The target was the transcriptional regulator MraZ from Bacteroidota.

Target sequence: MTGFLGEYEATLDAKGRFLLPTGFRKQLGEADSHQFVLNRGFEKCLSLYPMSEWMPLFEQLKKLNDFDPQVRAFKRYFLAGATLVELDSASRILLPKHLMEYAGLSRDIVLAANTNKIEIWDKQKYQALFDNFSAEAFSQLASKVMGGDQP

Starting binder sequence: SAEELTAFVSQVMKVGEKYGAPEQLALALMNALQRGNVEEMFRALSKSADLTDEEKREIAEVYRAAQ

Predicted structure:
């Protein structure tokens, strides 16, 4: 299994395109297609999968029993934003408008590796996520260490 | 097995409906599905920062019942 490493900033143009950073392009194998699947992320971000990483997920999805109504609901949510995107001749990816709206993307974005996919975040939201998490995690830890509800 | 995976996914989706967050649970399951088996899916869900403690407790009950 290949994986991605790195974090890169990028800029969306007026049409919603960004250049896939050279660092990530170099991590794609020659056999990898110029095709990706773009989907909603678990948090307010997007997940960008090379086709070689998407297909194993899709095969797992196919193993689920479609006669189960909950499985059908899961598949609808899983697939409901999933969009095939391709690199253009300038190595850019066009983001569909509804996915940009889902993730709240503005002009400045961060592309962050997450093992077998690339996450796409609004830059300000990405930074705020780490700031807020760190403050909350520290405050919670300090409360427990200092005796919590005692003095 | 496919039967075990189906049962786990089905029951986790029911937890999502109960707490009014079926889309959030589905997206968490999507991330967990990469693990390929129920035990590792459960571990991934248990570590999620975006699930509430109540959701995690019910998912743990689902997992234990599947043992």
């Amino acid at each position: 299994m290949t994986g991605f490493l790195g974090e890169y900033e990028a800029t969306l143009d007026a049409k919603g395109r960004f250049l896939l950073p050279t660092g990530f392009r170099k991590q794609l194998g020659e056999a990898d297609s110029h095709q990706f699947v773009l989907n909603r992320g678990f948090e307010k971000c997007l997940s960008l999968y090379p086709m070689s990483e998407w297909m194993p997920l899709f095969e797992q999805l196919k193993k689920l029993n479609d006669f189960d109504p909950q499985v059908r609901a899961f598949k609808r949510y899983f697939l409901a934003g999933a969009t095939l995107v391709e690199l253009d001749s300038a190595s850019r990816i066009l983001l569909p408008k509804h996915l940009m709206e889902y993730a709240g993307l503005s002009r400045d974005i961060v592309l962050a590796a997450n093992t077998n996919k690339i996450e796409i975040w609004d830059k300000q939201k990405y930074q705020a996520l780490f700031d807020n998490f760190s403050a909350e995690a520290f405050s919670q830890l300090a409360s427990k260490v200092m005796g919590g509800d005692q003095p | 097995s496919a039967e075990e995976l189906t049962a786990f996914v089905s029951q986790v989706m029911k937890v999502g409906e109960k707490y009014g967050a079926p889309e959030q649970l589905a997206l968490a399951l999507m991330n967990a599905l990469q693990r390929g088996n129920v035990e590792e899916m459960f571990r991934a869900l248990s570590k999620s920062a975006d699930l509430t403690d109540e959701e995690k407790r019910e998912i743990a009950e689902v997992y234990r019942a599947a043992q």

Nothing here was measured; every structure and every effect on binding was a computed prediction.

The first mutant, p.Ala2Glu in the binder, was expected to lower affinity for the target sharply. Ala2, at the start of the first helix, had only grazed target Lys63. Glutamate might have paired with that lysine, yet the mutant could not be placed reliably on the target. So marginal a contact did not explain the loss, and the starting design remained the parent.

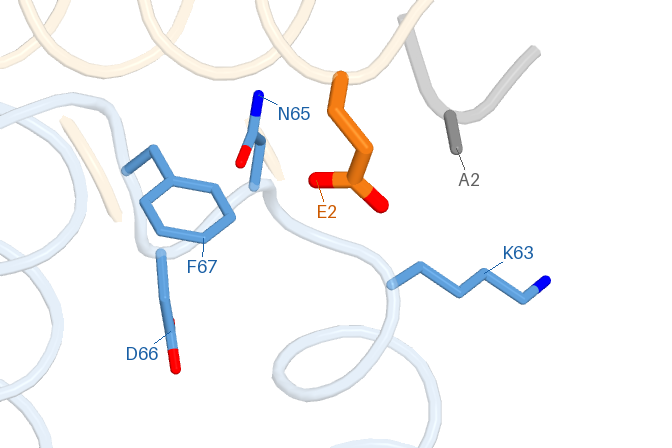
The p.Ala2Glu mutant laid onto the parent's pose near target Lys63, Asn65, Asp66 and Phe67, with the old side chain gray, the new one orange and target residues blue. Dashes in these pictures mark polar contacts in a single prediction; the text goes by what most predictions agree on, which may be fewer bonds.

From what the model said, p.Met30Gly likely enhanced binding greatly. Met30, in the binder's second helix, had rested against target Asn39 and Phe78. Glycine only brushed target Leu57, Phe74 and Phe78, but binder Leu27 now reached Phe78. Removing the side chain may have let the helix settle more comfortably against the target. This mutant became the parent.

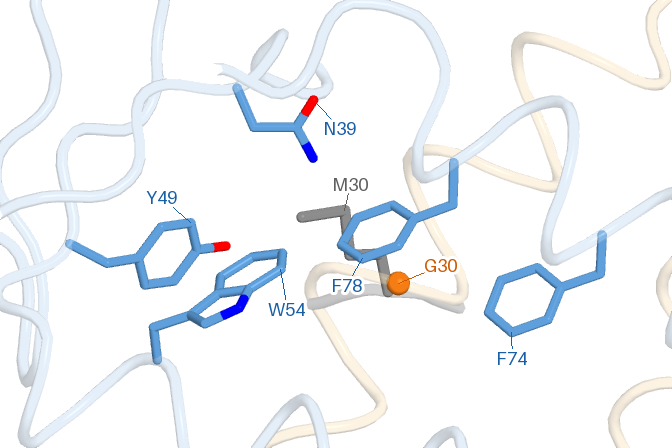
Binder p.Met30Gly with target Asn39, Tyr49, Trp54, Phe74 and Phe78.

For predicted binding to the target, p.Leu29Phe was very harmful. Both side chains lay against target Phe74 from the second helix. Binder Asn31 even gained a hydrogen bond to the backbone of target Arg40 and contact with Gly41, while binder Gln34 reached target Asn116. These gains did not account for the result, though the rigid ring may have fitted poorly. Leu29 stayed.

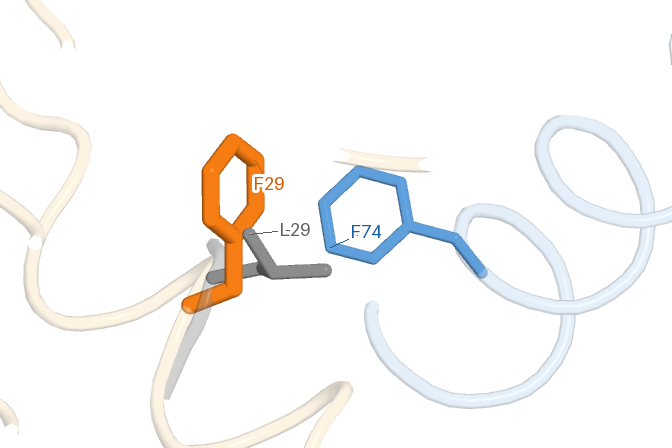
Binder p.Leu29Phe beside target Phe74.

The mutation p.Ala28Met was expected to raise affinity. Ala28, in the second helix, already touched Phe42 in a target loop, and methionine kept the same partner. Its longer, flexible, nonpolar side chain plausibly covered more of the aromatic ring. Met28 joined Gly30 in the parent.

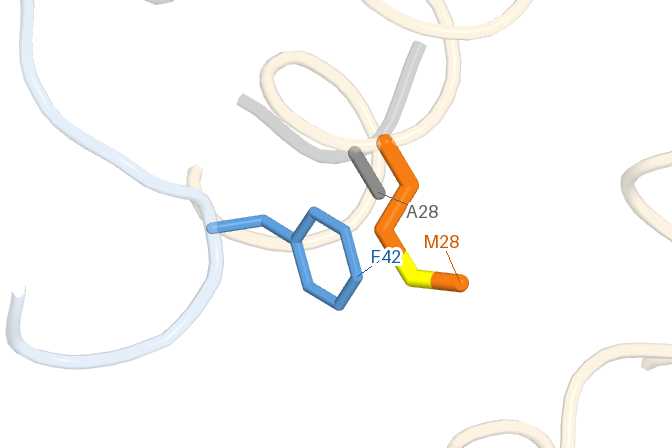
Binder p.Ala28Met beside target Phe42.

According to the model, p.Leu5Ile+p.Leu27Ile likely strengthened binding. In the first helix, Leu5 had skimmed target Gln60, Lys63 and Leu64, whereas Ile5 sat properly against Leu64. In the second, Leu27 had met target Arg40, Phe42 and Phe78, and Ile27 kept only Arg40. Binder Asn31 gained hydrogen bonds to the backbone of target Arg40 and Phe42 and contact with Gly41, while binder Val9 lost target Leu64 and binder Leu33 lost target Phe74.

Better seating of Asn31 may have outweighed the lost packing, but neither mutation could be credited alone. Both entered the parent.

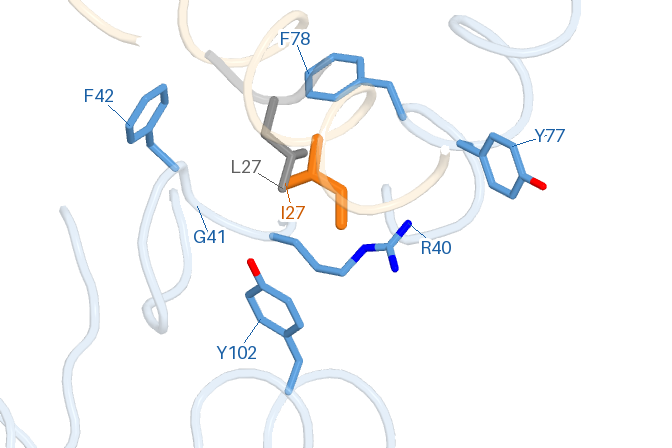
Binder p.Leu27Ile with target Arg40, Gly41, Phe42, Tyr77, Phe78 and Tyr102.

For modelled binding, p.Gly30Asn was severely detrimental. Where glycine had lightly touched target Leu57, Phe74 and Phe78, asparagine met Val37, Trp54, Ala82 and Leu84, hydrogen-bonding to Trp54 and the Ala82 backbone. These contacts belonged to a different pose, however, and were no addition to the existing interface. The original arrangement probably could not accommodate the amide, and Gly30 was kept.

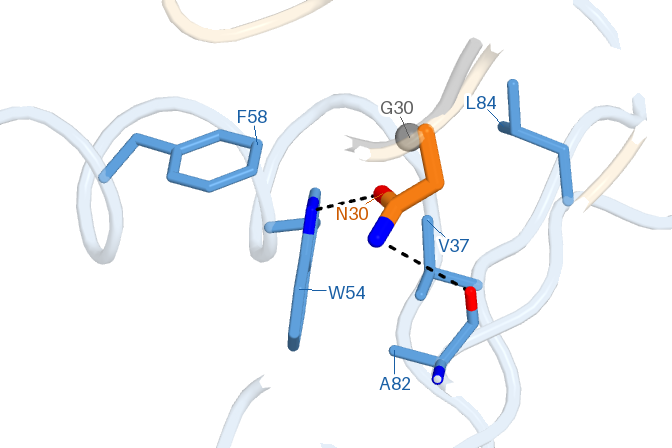
Binder p.Gly30Asn with target Val37, Trp54, Phe58, Ala82 and Leu84, the old binder laid onto the new pose.

The double mutant p.Glu17His+p.Leu45Lys was expected to reduce affinity substantially. His17 preserved the first helix's hydrogen bond to target Gln70. In the third helix, Leu45 had leaned on target Phe42, whereas lysine found no lasting partner. Binder Asn31 lost its backbone bonds to target Arg40 and Phe42 and its contact with Gly41, although binder Glu23 gained packing on Arg40 and binder Ile27 on Gly41 and Phe42.

Losing nonpolar cover for target Phe42 was a plausible cause, but the histidine could not be cleared. The parent was unchanged.

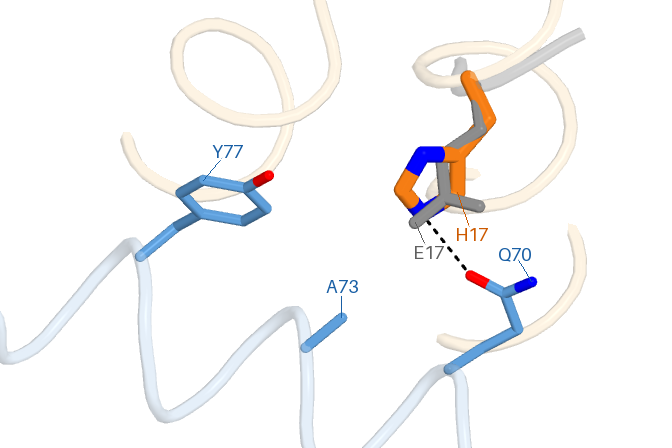
Binder p.Glu17His with target Gln70, Ala73 and Tyr77, the old binder laid onto the new pose.

Going by the model, p.Leu33Met likely had little effect on binding. Leu33, late in the second helix, lay against target Leu57, Gln60 and Leu61, and its backbone hydrogen-bonded to Gln60. Methionine kept that bond and traded Leu57 for Leu64 and Phe74. One set of nonpolar contacts seemed as good as the other, and the parent kept leucine.

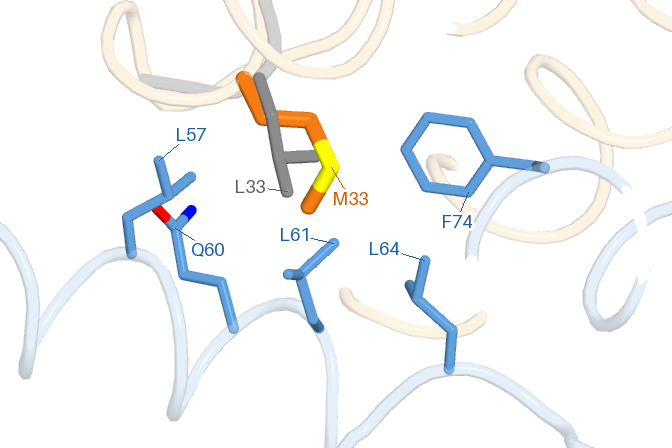
Binder p.Leu33Met with target Leu57, Gln60, Leu61, Leu64 and Phe74.

For predicted binding, p.Gly30Glu+p.Gln34Asn was highly damaging. In the parent, Gly30 sat near target Leu57, Phe74 and Phe78, and Gln34, a helical turn later, touched Leu57. The mutant yielded no trustworthy complex. Forcing a charge into that close, nonpolar space was a likely problem, though shortening residue 34 may also have contributed. Neither mutation was retained.

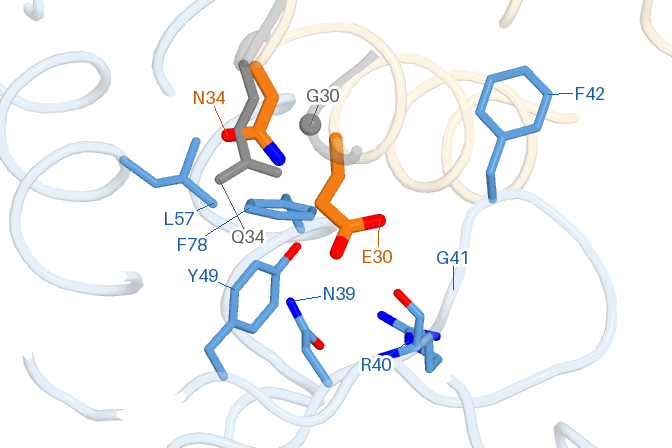
The p.Gly30Glu+p.Gln34Asn mutant laid onto the parent's pose, with target Asn39, Arg40, Gly41, Phe42, Tyr49, Leu57 and Phe78.

The mutation p.Ile27Asp was expected to weaken affinity drastically. Ile27 had rested on target Arg40, so aspartate might have offered a salt bridge, but no dependable binding arrangement emerged. Since leucine and isoleucine had both been accommodated, the site probably needed nonpolar bulk more than an opposite charge. Ile27 remained.

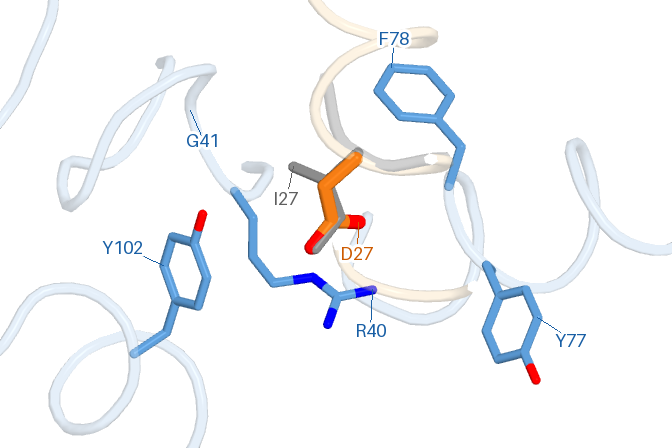
The p.Ile27Asp mutant laid onto the parent's pose, with target Arg40, Gly41, Tyr77, Phe78 and Tyr102.

From the model's account, p.Gly30Met likely diminished binding greatly. The restored methionine pressed on target Phe74 and Phe78, which glycine had only grazed. Meanwhile binder Asn31 lost its hydrogen bond to the target Phe42 backbone, and binder Ala44 lost contact with that residue. Even a nonpolar side chain here apparently disturbed the neighboring contacts, so the parent kept Gly30.

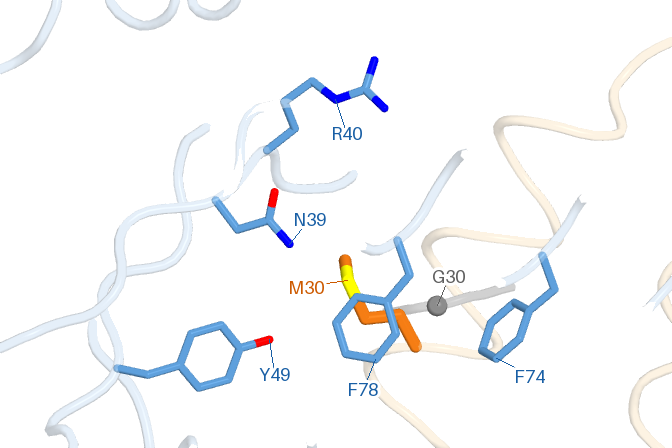
Binder p.Gly30Met with target Asn39, Arg40, Tyr49, Phe74 and Phe78.

For computed binding, p.Leu33Lys was very unfavorable. Leucine had lain along target Leu57, Gln60 and Leu61, but with lysine the binder found no convincing position. Methionine had been tolerated, which suggested that the trouble was the charge on a largely nonpolar patch more than the added length. The mutant was set aside.

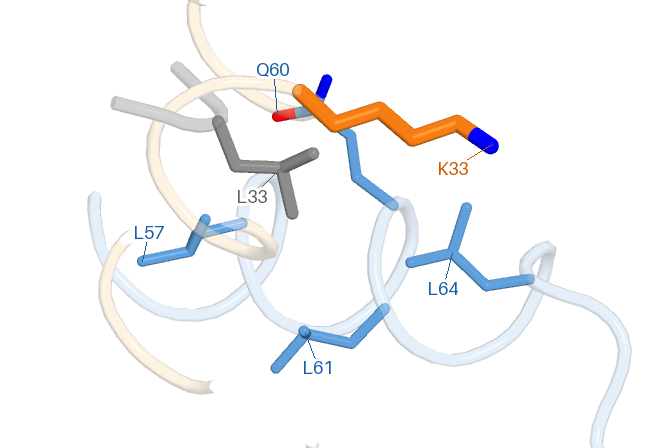
The p.Leu33Lys mutant laid onto the parent's pose, with target Leu57, Gln60, Leu61 and Leu64.

The binder mutation p.Asp50Glu was expected to leave affinity essentially intact. Asp50, in a loop, only brushed target Phe42 and Glu43. The longer glutamate reached target Lys44, though no salt bridge was seen. This contact probably lay too near the edge of the interface to matter, and Asp50 stayed.

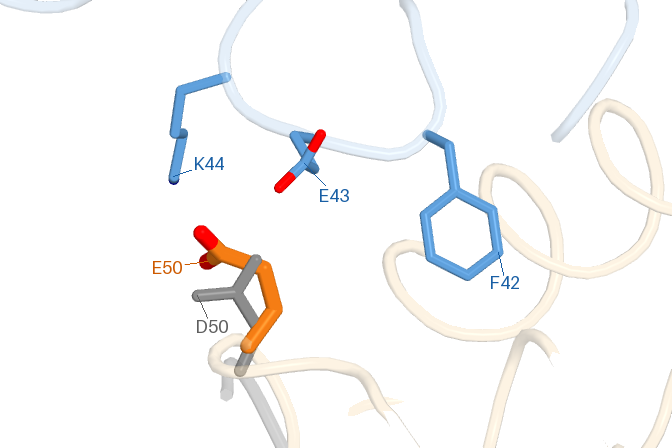
Binder p.Asp50Glu with target Phe42, Glu43 and Lys44.

As the model had it, p.Leu33Ile likely made little difference to binding. Isoleucine kept the backbone hydrogen bond to target Gln60 but lost leucine's packing against Leu57, Gln60 and Leu61. The exact packing therefore seemed dispensable, provided the residue stayed nonpolar and perhaps kept that bond. The parent again retained leucine.

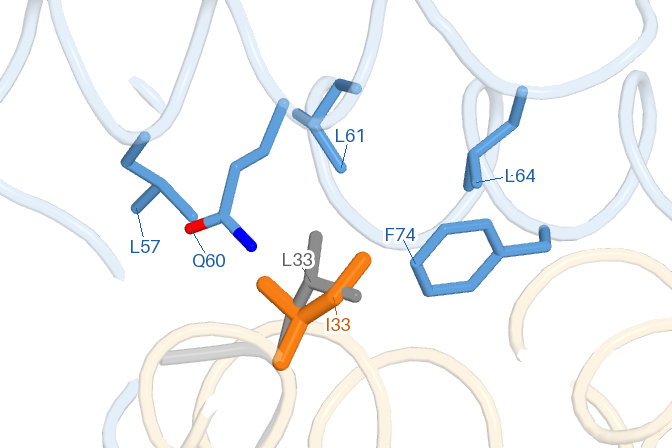
Binder p.Leu33Ile with target Leu57, Gln60, Leu61, Leu64 and Phe74.

For predicted binding, p.Asn31Asp was harmful. From the second helix, Asn31 had hydrogen-bonded to target Ser47 and the backbone of Arg40 and Phe42, while lying against Gly41 and Phe42. Aspartate exchanged all this for a salt bridge with target Lys117. Binder Ile27 gained target Gly41, but binder Ala44 lost Phe42.

An amide can both donate and accept hydrogen bonds, whereas a carboxylate only accepts, which probably explained the loss of the network. Asn31 was kept.

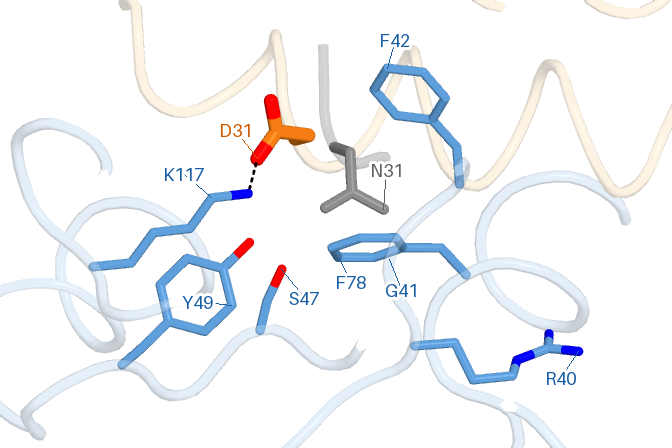
Binder p.Asn31Asp with target Arg40, Gly41, Phe42, Ser47, Tyr49, Phe78 and Lys117.

The pair p.Met13Leu+p.Met28Phe was expected to lower affinity. Met13, in the first helix, had spanned target Gln70, Ala73, Phe74 and Tyr77, and the shorter leucine reached only Gln70 and Phe74. Phe28 kept target Phe42 and added Glu43, while binder Asp50 came close to the like charge of Glu43. Either reduced coverage or repulsion could have been responsible. Both methionines stayed.

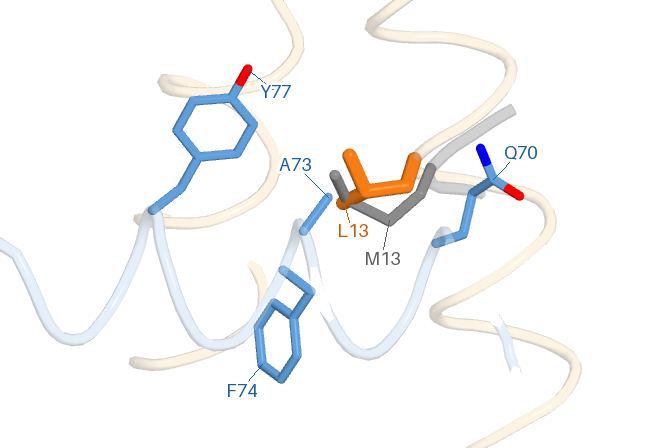
Binder p.Met13Leu with target Gln70, Ala73, Phe74 and Tyr77.

By the model's reckoning, p.Leu29Trp likely weakened binding severely. Leu29 had sat against target Phe74, and tryptophan gave no reliable complex. Together with the phenylalanine result, this suggested a space too confined for an aromatic ring. The mutation was not carried forward.

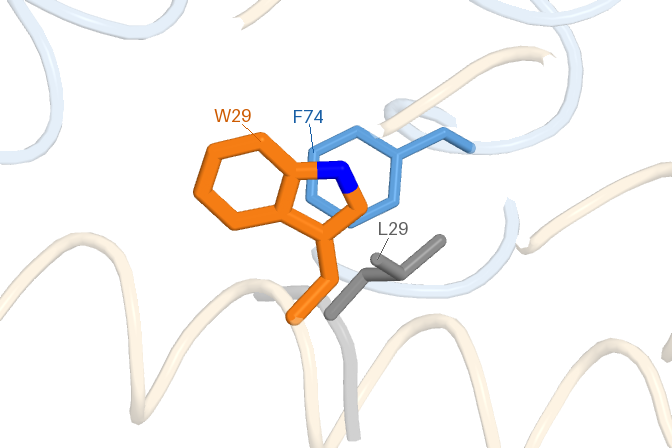
Binder p.Leu29Trp beside target Phe74.

For modelled binding, p.Leu29Pro was strongly deleterious. With proline replacing the leucine that met target Phe74, the binder could not be positioned with confidence. Proline lacks a backbone amide hydrogen and probably distorted the second helix, which carried much of the interface. The parent stood.

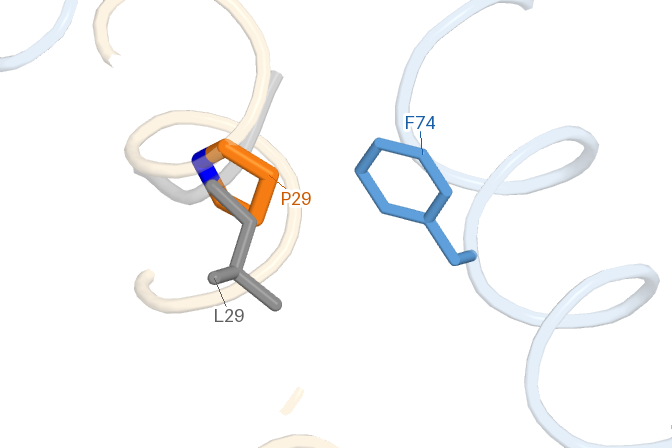
The p.Leu29Pro mutant laid onto the parent's pose beside target Phe74.

The best design overall was thus p.Leu5Ile+p.Leu27Ile+p.Ala28Met+p.Met30Gly. It was predicted to bind far better than the starting design, with a confidently modelled interface.

Final binder sequence: SAEEITAFVSQVMKVGEKYGAPEQLAIMLGNALQRGNVEEMFRALSKSADLTDEEKREIAEVYRAAQ

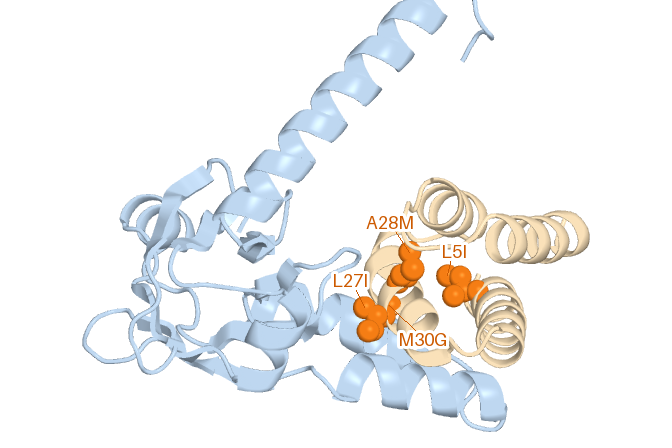
The whole final complex, with the target pale blue, the binder pale orange and the side chains that differ from the start as orange spheres.

The predictions favored a binder that covered two aromatic regions of the target with nonpolar side chains. Target Phe74 and Tyr77 were met by binder Met13 and Ala26, with Val9 and Leu29 on Phe74 and Pro22 and Glu23 on Tyr77. Target Phe42 was covered by binder Met28, Ala44, Leu45 and Ser48. Between these regions, the models preferred glycine at binder position 30, a neutral amide at 31 to bond with the target backbone and Ser47, and an aliphatic residue at 27 against target Arg40. Position 33 accepted leucine, methionine or isoleucine. Binder Ile5 on target Leu64, the Glu23 salt bridge to target Arg40, and hydrogen bonds from Ser10 and Glu17 to target Asp68 and Gln70 also featured, though none was tested alone.

The predictions argued against larger residues at binder position 30, aromatics or proline at 29, acids at 2, 27 or 31, and lysine at 33. Less certainly, since they changed only in pairs, they favored keeping Met13 and Leu45. Overall they rewarded a close fit that preserved the Asn31 hydrogen bonds more than added bulk or charge.